Q: The target is an aspartyl protease, perhaps a single domain of it, with this sequence: MGTFSLPFSISNADGTGSLTLEGMVDTGSLYSVVPGSILDELGIARDEEETFSLADGSLVEMDIGLALMTLEGRSRTVHVAFGTDDEIILIGAMTLERFGAAADPVNQRLVPARITL
The binder is a 92-residue minibinder, and it starts as: DMMELTVLAAALRNSVPDRDKAFKLAKEIVKKAKKMPKPGKFKFAFKNLILQASNAFQEVIDYLEEEGDYKLAKKTEKLKKEMEEAMEEKLQ

The two are predicted to dock like this:
Amino acid sequence: MGTFSLPFSISNADGTGSLTLEGMVDTGSLYSVVPGSILDELGIARDEEETFSLADGSLVEMDIGLALMTLEGRSRTVHVAFGTDDEIILIGAMTLERFGAAADPVNQRLVPARITL
Amino acid sequence: DMMELTVLAAALRNSVPDRDKAFKLAKEIVKKAKKMPKPGKFKFAFKNLILQASNAFQEVIDYLEEEGDYKLAKKTEKLKKEMEEAMEEKLQ
């Protein structure tokens, strides 16, 4: 039971433009990743650049922007990486942490992240 | 518009292994795809929606073939092609 997909809304951080997209929850990805052409259509600026090492030792540079994301009725500003146009949309670990959520791949849903006593 | 189809595609992907639910969702997606308006300025998001819906259909098809239900897999593949053709027609 690997990952699962959820609809989410994403907009420019200043609230202009909005789309509902489908993202795959992937806690192996630090950032959420959205095709850069979609982020450009939303008017999201490329604020930073980060370099990542791939498993084969090659390097990839990805631009990072700030988006307003809505998951299950809650909205948070999150950093997103500008992916290639053919790339699957990912909901990454930092995004889940920002929403206080954990993945439940067995039931294919997000659950609140809790500290068990 | 694109929101409704996005929600249905996510539901289709998550419907496996419930084959009856999956087939109902696949039919509904085709119906909505045929009624989709042209995307306007969000052409790349629209193209991504086609890709995501196609992948959801393919996951269902792969599951059905693994379970030996080749008849339903073929019907679902026909629905996938109908959805793709309907959506691609909306791109200029």
Where on the target does it sit?

A: It uses its first and third helices and the loop leading into the third. In the starting model, helix 1 lies along target strands: the binder's Thr6 hydrogen-bonds to the backbone of Thr20, Arg13 forms a salt bridge with Glu22, and Asn14 hydrogen-bonds to the backbone of Ser5. Phe42 in the loop, with Lys43, Phe44, Ala45 and Asn48 in helix 3, covers the target's Leu19, Ser37, Ile38 and Glu41. All of this, structures and outcomes alike, is computed; no assay stands behind it, and whether any design really binds is unknown. The starting design is the first running best.

Q: Round one makes two edits, A9S in helix 1 and F44A in helix 3. Following them, how does the binder compare with the running best in its predicted binding?

A: It is predicted to bind better, so both edits are carried forward. Ala9 only grazes the target's Glu22, while Ser9 hydrogen-bonds to it. Phe44 packs on Ser37 and Glu41; the much smaller Ala44 packs on both and on Ile38 too, keeping its backbone hydrogen bond to Glu41. A hydroxyl beside a charged residue makes sense, but the edits arrive together, so neither earns the credit alone.

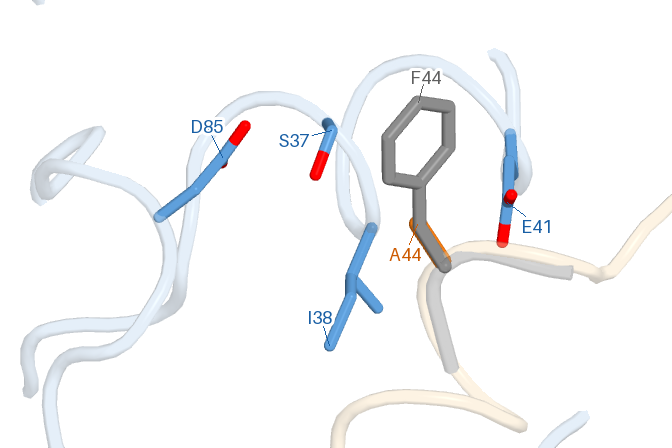
F44A, with the old side chain in gray, the new one in orange and the target's Ser37, Ile38 and Glu41 among the residues in blue. Throughout, dashed lines are the polar contacts of just the one model drawn; a bond that most other predictions lack is treated as absent in the text.

Q: Next come F42W, in the loop, and A44V, in helix 3. Real talk, are they bad news for binding?

A: Yes, predicted binding suffers, and the running best stays as it was. There, Phe42 packs on the target's Leu19 and Glu41, and Ala44 on Ser37, Ile38 and Glu41. The variant's pose is too uncertain to say what the new side chains touch. Both are larger than the ones they replace, so crowding is a possible reason, though the two can't be separated.

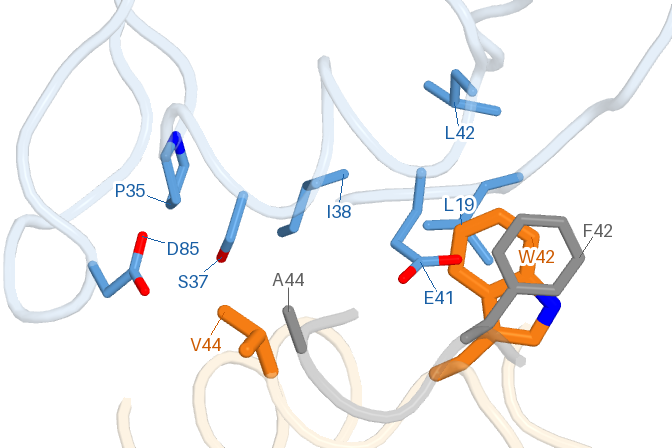
F42W and A44V, drawn with target residues including Leu19, Ser37, Ile38 and Glu41.

Q: Now L51M, in helix 3. How does that variant bind the target compared with the running best?

A: About as well, by prediction, so leucine stays. Leu51 makes light contact with the target's Asp86, and Met51 makes light contact with Asp86 and Glu87. Both side chains are nonpolar and similar in size, which may be why so little changes.

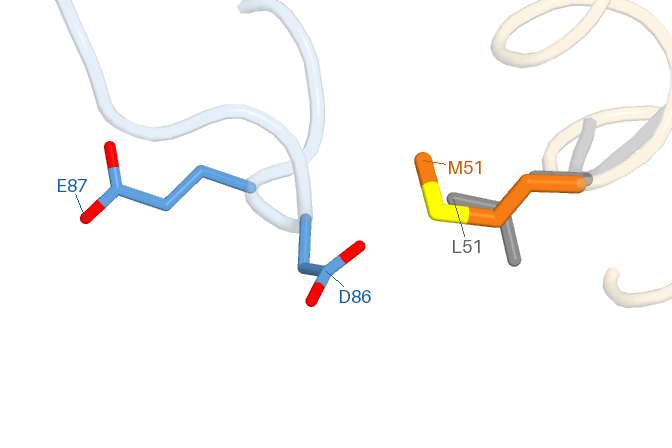
L51M beside the target's Asp86 and Glu87.

Q: The next round is N48T, also in helix 3. Following it, how does the binder compare with the running best?

A: It is predicted to bind far worse, and the edit is dropped. Asn48 packs on the target's Ile38; for Thr48, the model gives no placement firm enough to read. Threonine is smaller and may fill the spot less well, but one packing contact hardly explains so large a drop.

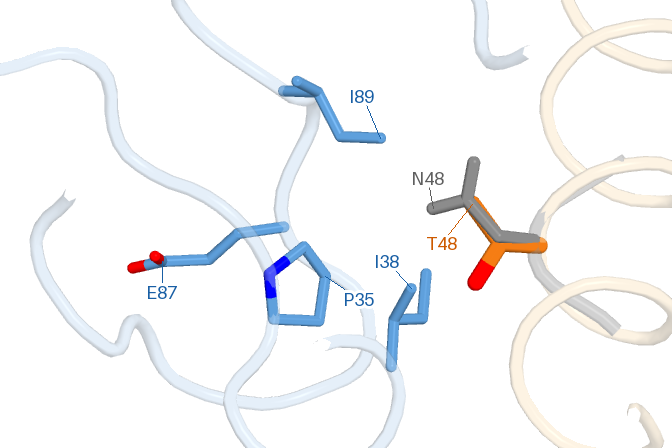
N48T, laid onto the earlier design's pose, near the target's Pro35, Ile38, Glu87 and Ile89.

Q: Then N14V in helix 1, together with F42Y in the loop. Bad news for binding?

A: Yes, predicted binding suffers badly, and neither edit is kept. In the running best, Asn14 lightly touches the target's Ser5 and Gln108, while Phe42 packs on Leu19 and Glu41. The new contacts can't be read with confidence. Valine gives up asparagine's polar amide, a possible cost beside polar neighbors, but this round can't tell which edit does the harm.

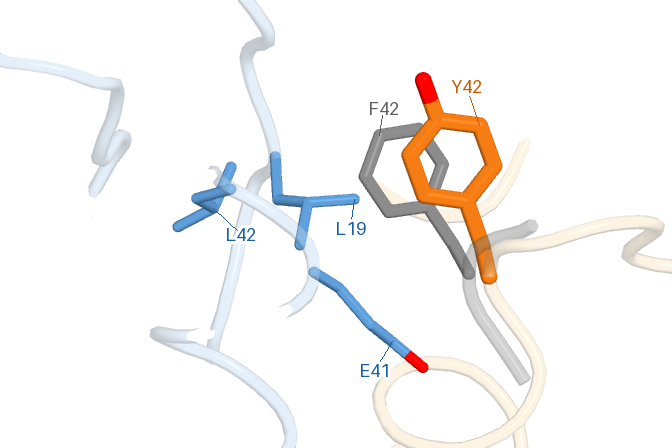
F42Y, laid onto the earlier design's pose, near the target's Leu19, Glu41 and Leu42.

Q: K41R in the loop comes with A44T in helix 3. Describe how this variant binds compared with the running best.

A: It is predicted to bind more weakly, so Lys41 and Ala44 remain. Lys41 brushes the target's Glu41, and Ala44 packs on Ser37, Ile38 and Glu41. What replaces those contacts is unclear, because the modelled pose is unreliable. Arginine keeps lysine's positive charge, so threonine's extra bulk at 44 is the readier suspect, but the round doesn't isolate it.

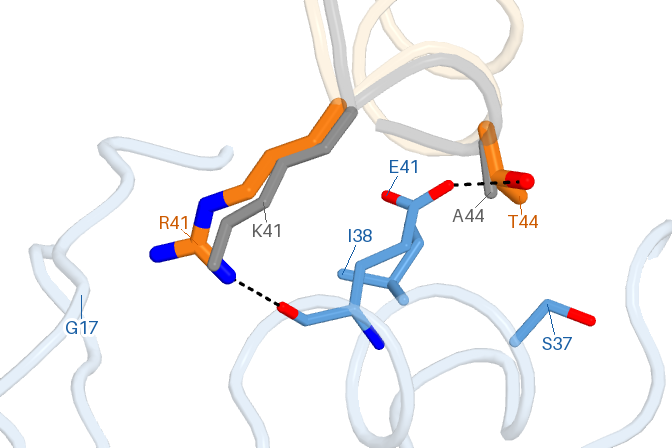
K41R and A44T, with the target's Gly17, Ser37, Ile38 and Glu41.

Q: Back to position 48, this time with N48L. How does the binder compare with the running best?

A: Far worse, the prediction says, and asparagine stays. Asn48 packs on Ile38, a nonpolar target residue that leucine might be expected to suit, yet no trustworthy pose emerges. Leucine is about asparagine's size but can't hydrogen-bond, so lost polarity may matter. The contacts seen so far don't show why.

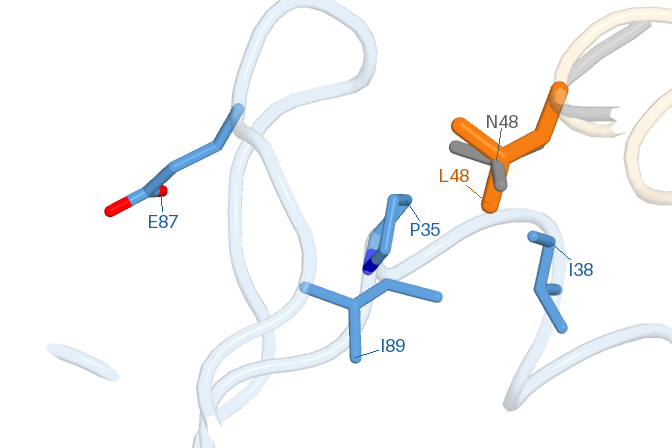
N48L near the target's Pro35, Ile38, Glu87 and Ile89.

Q: A44R stands alone in the next round. Is it bad news?

A: Yes, predicted binding drops sharply, and the running best is unchanged. Ala44 packs on the target's Ser37, Ile38 and Glu41, and the arginine variant can't be placed with confidence. A positive charge could in principle suit Glu41, so the side chain's length and bulk are the likelier trouble. As the only edit, it owns this loss.

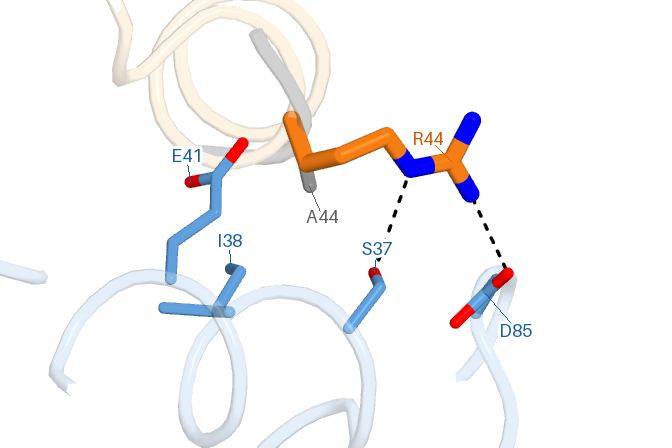
A44R near the target's Ser37, Ile38, Glu41 and Asp85.

Q: Helix 1 again, with N14Q. How does that variant bind compared with the running best?

A: Much the same, by prediction, so Asn14 is retained. Gln14 hydrogen-bonds to the backbone of the target's Ser5, where asparagine only touches Ser5 and Gln108 lightly. Nearby, packing on Pro7 passes from the binder's Val7 to its Ala10. Both side chains end in an amide, which may be why the swap is tolerated.

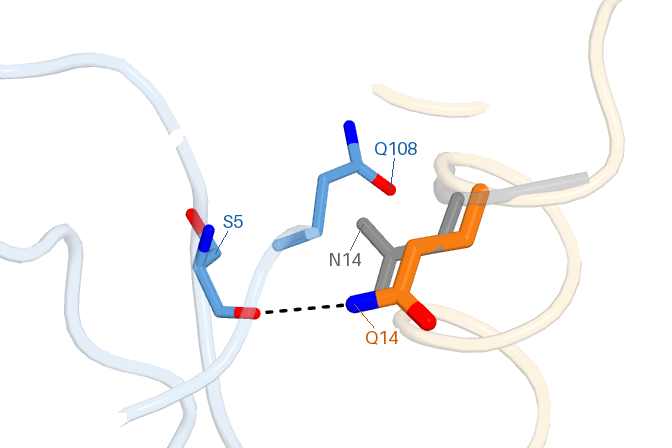
N14Q beside the target's Ser5 and Gln108.

Q: Next is A10Q, one turn earlier in helix 1. Following it, how does the binder compare?

A: It is predicted to bind worse, and the edit is not kept. Ala10 packs on the target's Glu22, while Gln10 has no dependable position in the model. Glutamine is longer and polar, and either trait may sit badly here.

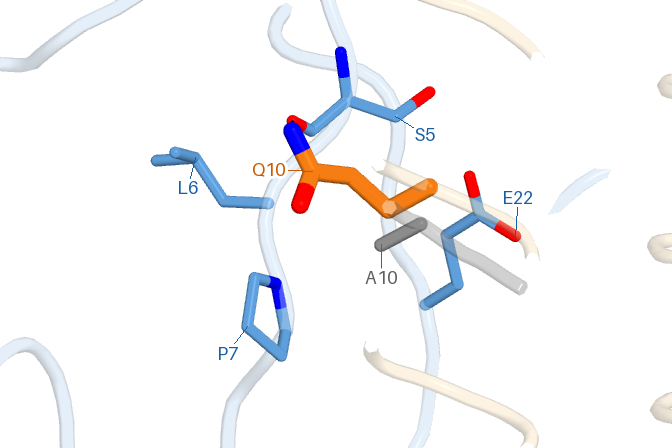
A10Q with the target's Ser5, Leu6, Pro7 and Glu22.

Q: The same position takes A10V. Bad news for binding?

A: No, good news: predicted binding rises, and Val10 is carried forward. Alanine packs on Glu22 alone, whereas valine packs on the target's Ser5, Leu6, Pro7 and Glu22. Elsewhere, the binder's Asn48 gains a hydrogen bond to the backbone of Glu87, and Gln52 now packs on Ile88. Valine's modest nonpolar bulk probably suits Leu6 and Pro7.

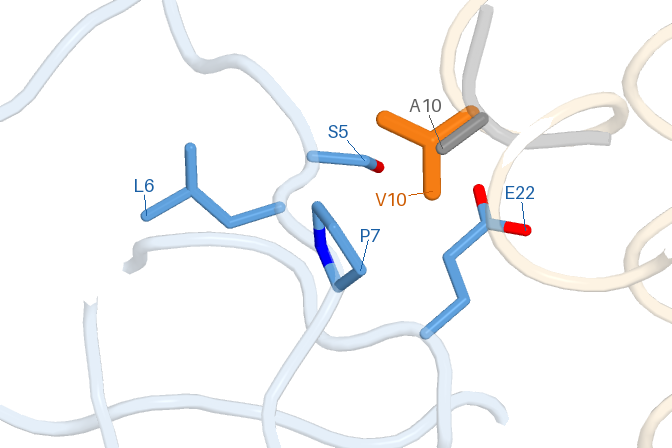
A10V with the target's Ser5, Leu6, Pro7 and Glu22.

Q: F42Y returns, now paired with Q52M in helix 3. Describe this variant's binding against the running best.

A: It is predicted to bind much more weakly, and both edits are dropped. Gln52 hydrogen-bonds to the backbone of the target's Glu22 and packs on Glu22 and Ile88; Phe42 packs on Leu19 and Glu41. The variant's own contacts are too uncertain to describe. Methionine has no amide to replace that hydrogen bond, a plausible reason, though the round doesn't separate the two edits.

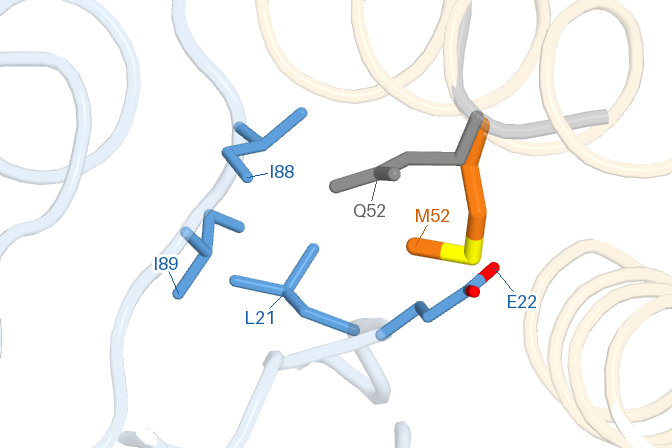
Q52M, laid onto the earlier design's pose, near the target's Leu21, Glu22, Ile88 and Ile89.

Q: F42L and A44K go in together. How does the binder compare with the running best?

A: Far worse, by prediction, so Phe42 and Ala44 stay. Phenylalanine packs on the target's Leu19 and Glu41, and alanine on Ser37, Ile38 and Glu41; the replacements can't be placed reliably. Leucine loses the aromatic ring, and lysine is long and charged, as arginine was at 44. Either could contribute.

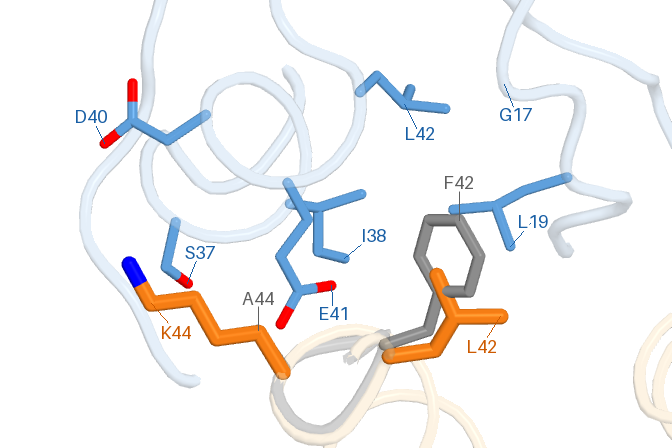
F42L and A44K, laid onto the earlier design's pose, near target residues including Leu19, Ser37, Ile38 and Glu41.

Q: Now A45P, near the start of helix 3. Is it bad news?

A: Yes, predicted binding suffers, and alanine is kept. Pro45 still packs on the target's Leu19 and Ile38, but the backbone hydrogen bond from 45 to Glu41 is gone. So are Lys43's backbone hydrogen bond to Glu41, Phe42's packing on Glu41 and Thr6's hydrogen bond to the backbone of Thr20. Proline's backbone nitrogen carries no hydrogen, which probably accounts for the loss at 45 itself.

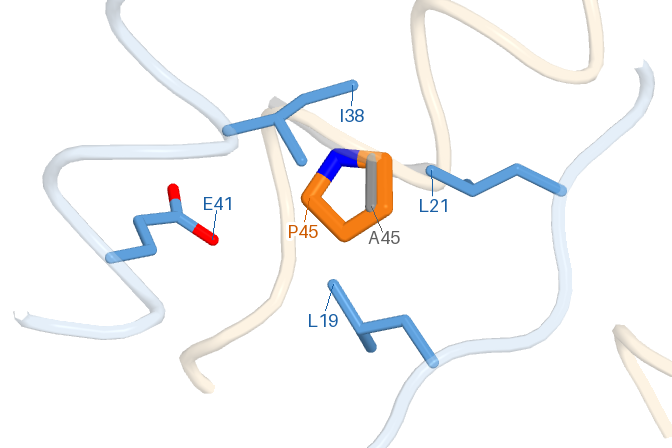
A45P near the target's Leu19, Leu21, Ile38 and Glu41.

Q: In helix 1, V7Y. How does this variant bind compared with the running best?

A: Far more tightly, by prediction, and Tyr7 is carried forward. Valine and tyrosine both pack on the target's Pro7, so the listed contact doesn't change. Tyrosine's larger aromatic ring may cover the proline better, but the contacts alone don't explain a gain this large.

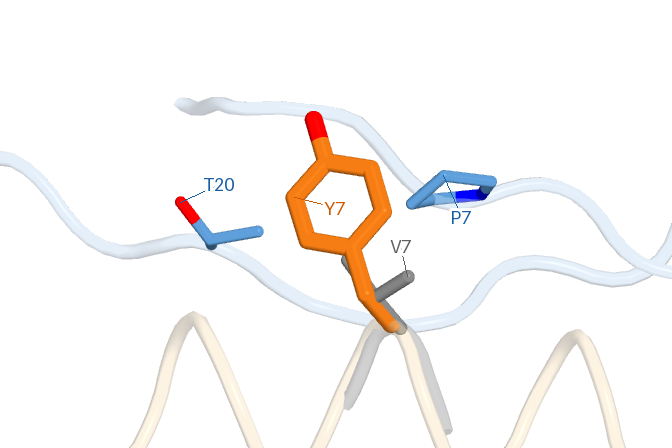
V7Y beside the target's Pro7 and Thr20.

Q: Three helix 1 edits arrive at once: M3E, T6V and R13F. Following them, how does the binder compare?

A: It is predicted to bind better, and all three are carried forward. Glu3 packs on the target's Thr20, as Met3 did. Val6 keeps its packing on Thr20, Leu21 and Glu22 but loses threonine's hydrogen bond to the backbone of Thr20. Arg13 gives up its hydrogen bond to Ser5 and its salt bridge with Glu22; Phe13 instead packs on Phe4, Ser5 and Met24. Nonpolar contact with Phe4 and Met24 may repay the lost polar ones, but no single edit can be credited.

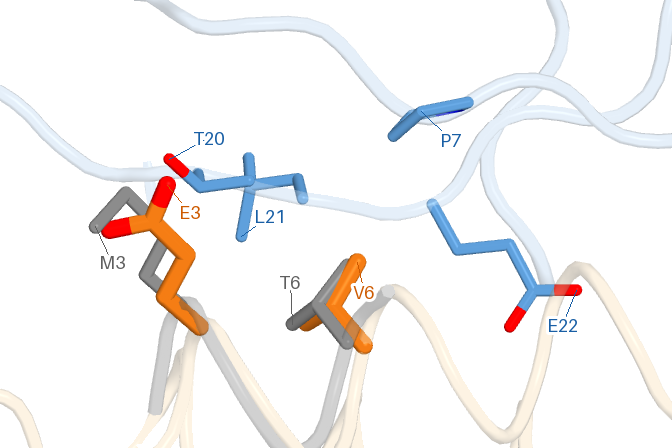
M3E and T6V near the target's Pro7, Thr20, Leu21 and Glu22.

Q: F42Y once more, this time on its own. Bad news?

A: No, it's neutral news: predicted binding is about the same, and Phe42 stays. Either ring packs on the target's Leu19 and Glu41. Shared size and aromaticity probably explain the tie.

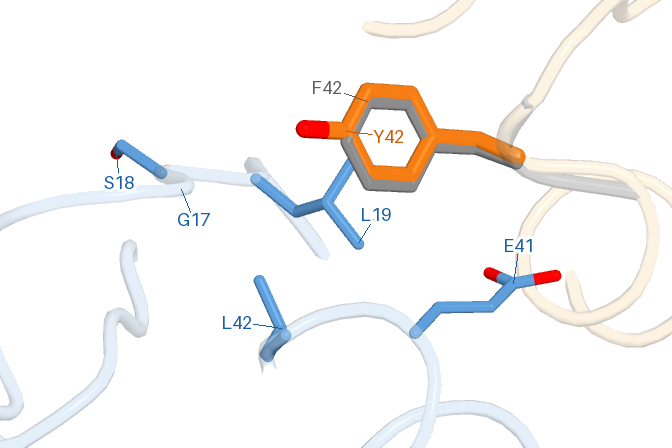
F42Y with target residues including Leu19, Glu41 and Leu42.

Q: Which design stands as the overall best?

A: The one carrying M3E, T6V, V7Y, A9S, A10V, R13F and F44A, predicted to bind far better than the start: DMEELVYLSVALFNSVPDRDKAFKLAKEIVKKAKKMPKPGKFKAAFKNLILQASNAFQEVIDYLEEEGDYKLAKKTEKLKKEMEEAMEEKLQ

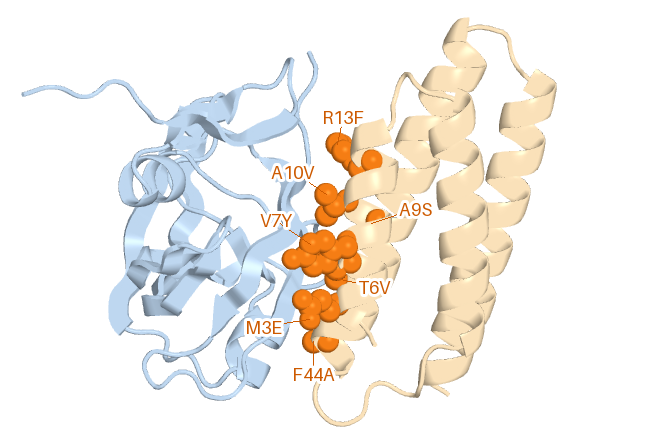
The whole final complex, target in pale blue and binder in pale orange, with the side chains that differ from the start as orange spheres.

Q: So what does this target want from a binder?

A: The predictions favor a helix 1 that meets the target's strands with mostly nonpolar side chains: an aromatic at 7 against Pro7, and a compact nonpolar residue at 10, not a long polar one. Val6 and Phe13 fit that picture, but they came in with Glu3, so their separate worth is unknown. Ser9, facing Glu22, is similarly tied to Ala44.

In helix 3, position 44 should stay small beside Ser37, Ile38 and Glu41: arginine fails there alone, and valine, threonine and lysine all fail in company. Position 45 should avoid proline. Asparagine looks hard to replace at 48, where the final model has it hydrogen-bonding to the backbone of Glu87. Position 51 accepts leucine or methionine.

Position 42 wants an aromatic ring, with phenylalanine and tyrosine about equal; tryptophan and leucine were tried only alongside other edits. Because tyrosine alone proves harmless in the final design, suspicion in its two failed pairings shifts toward Val14 and Met52. That favors keeping an amide side chain at 14 and glutamine at 52, though neither loss was isolated.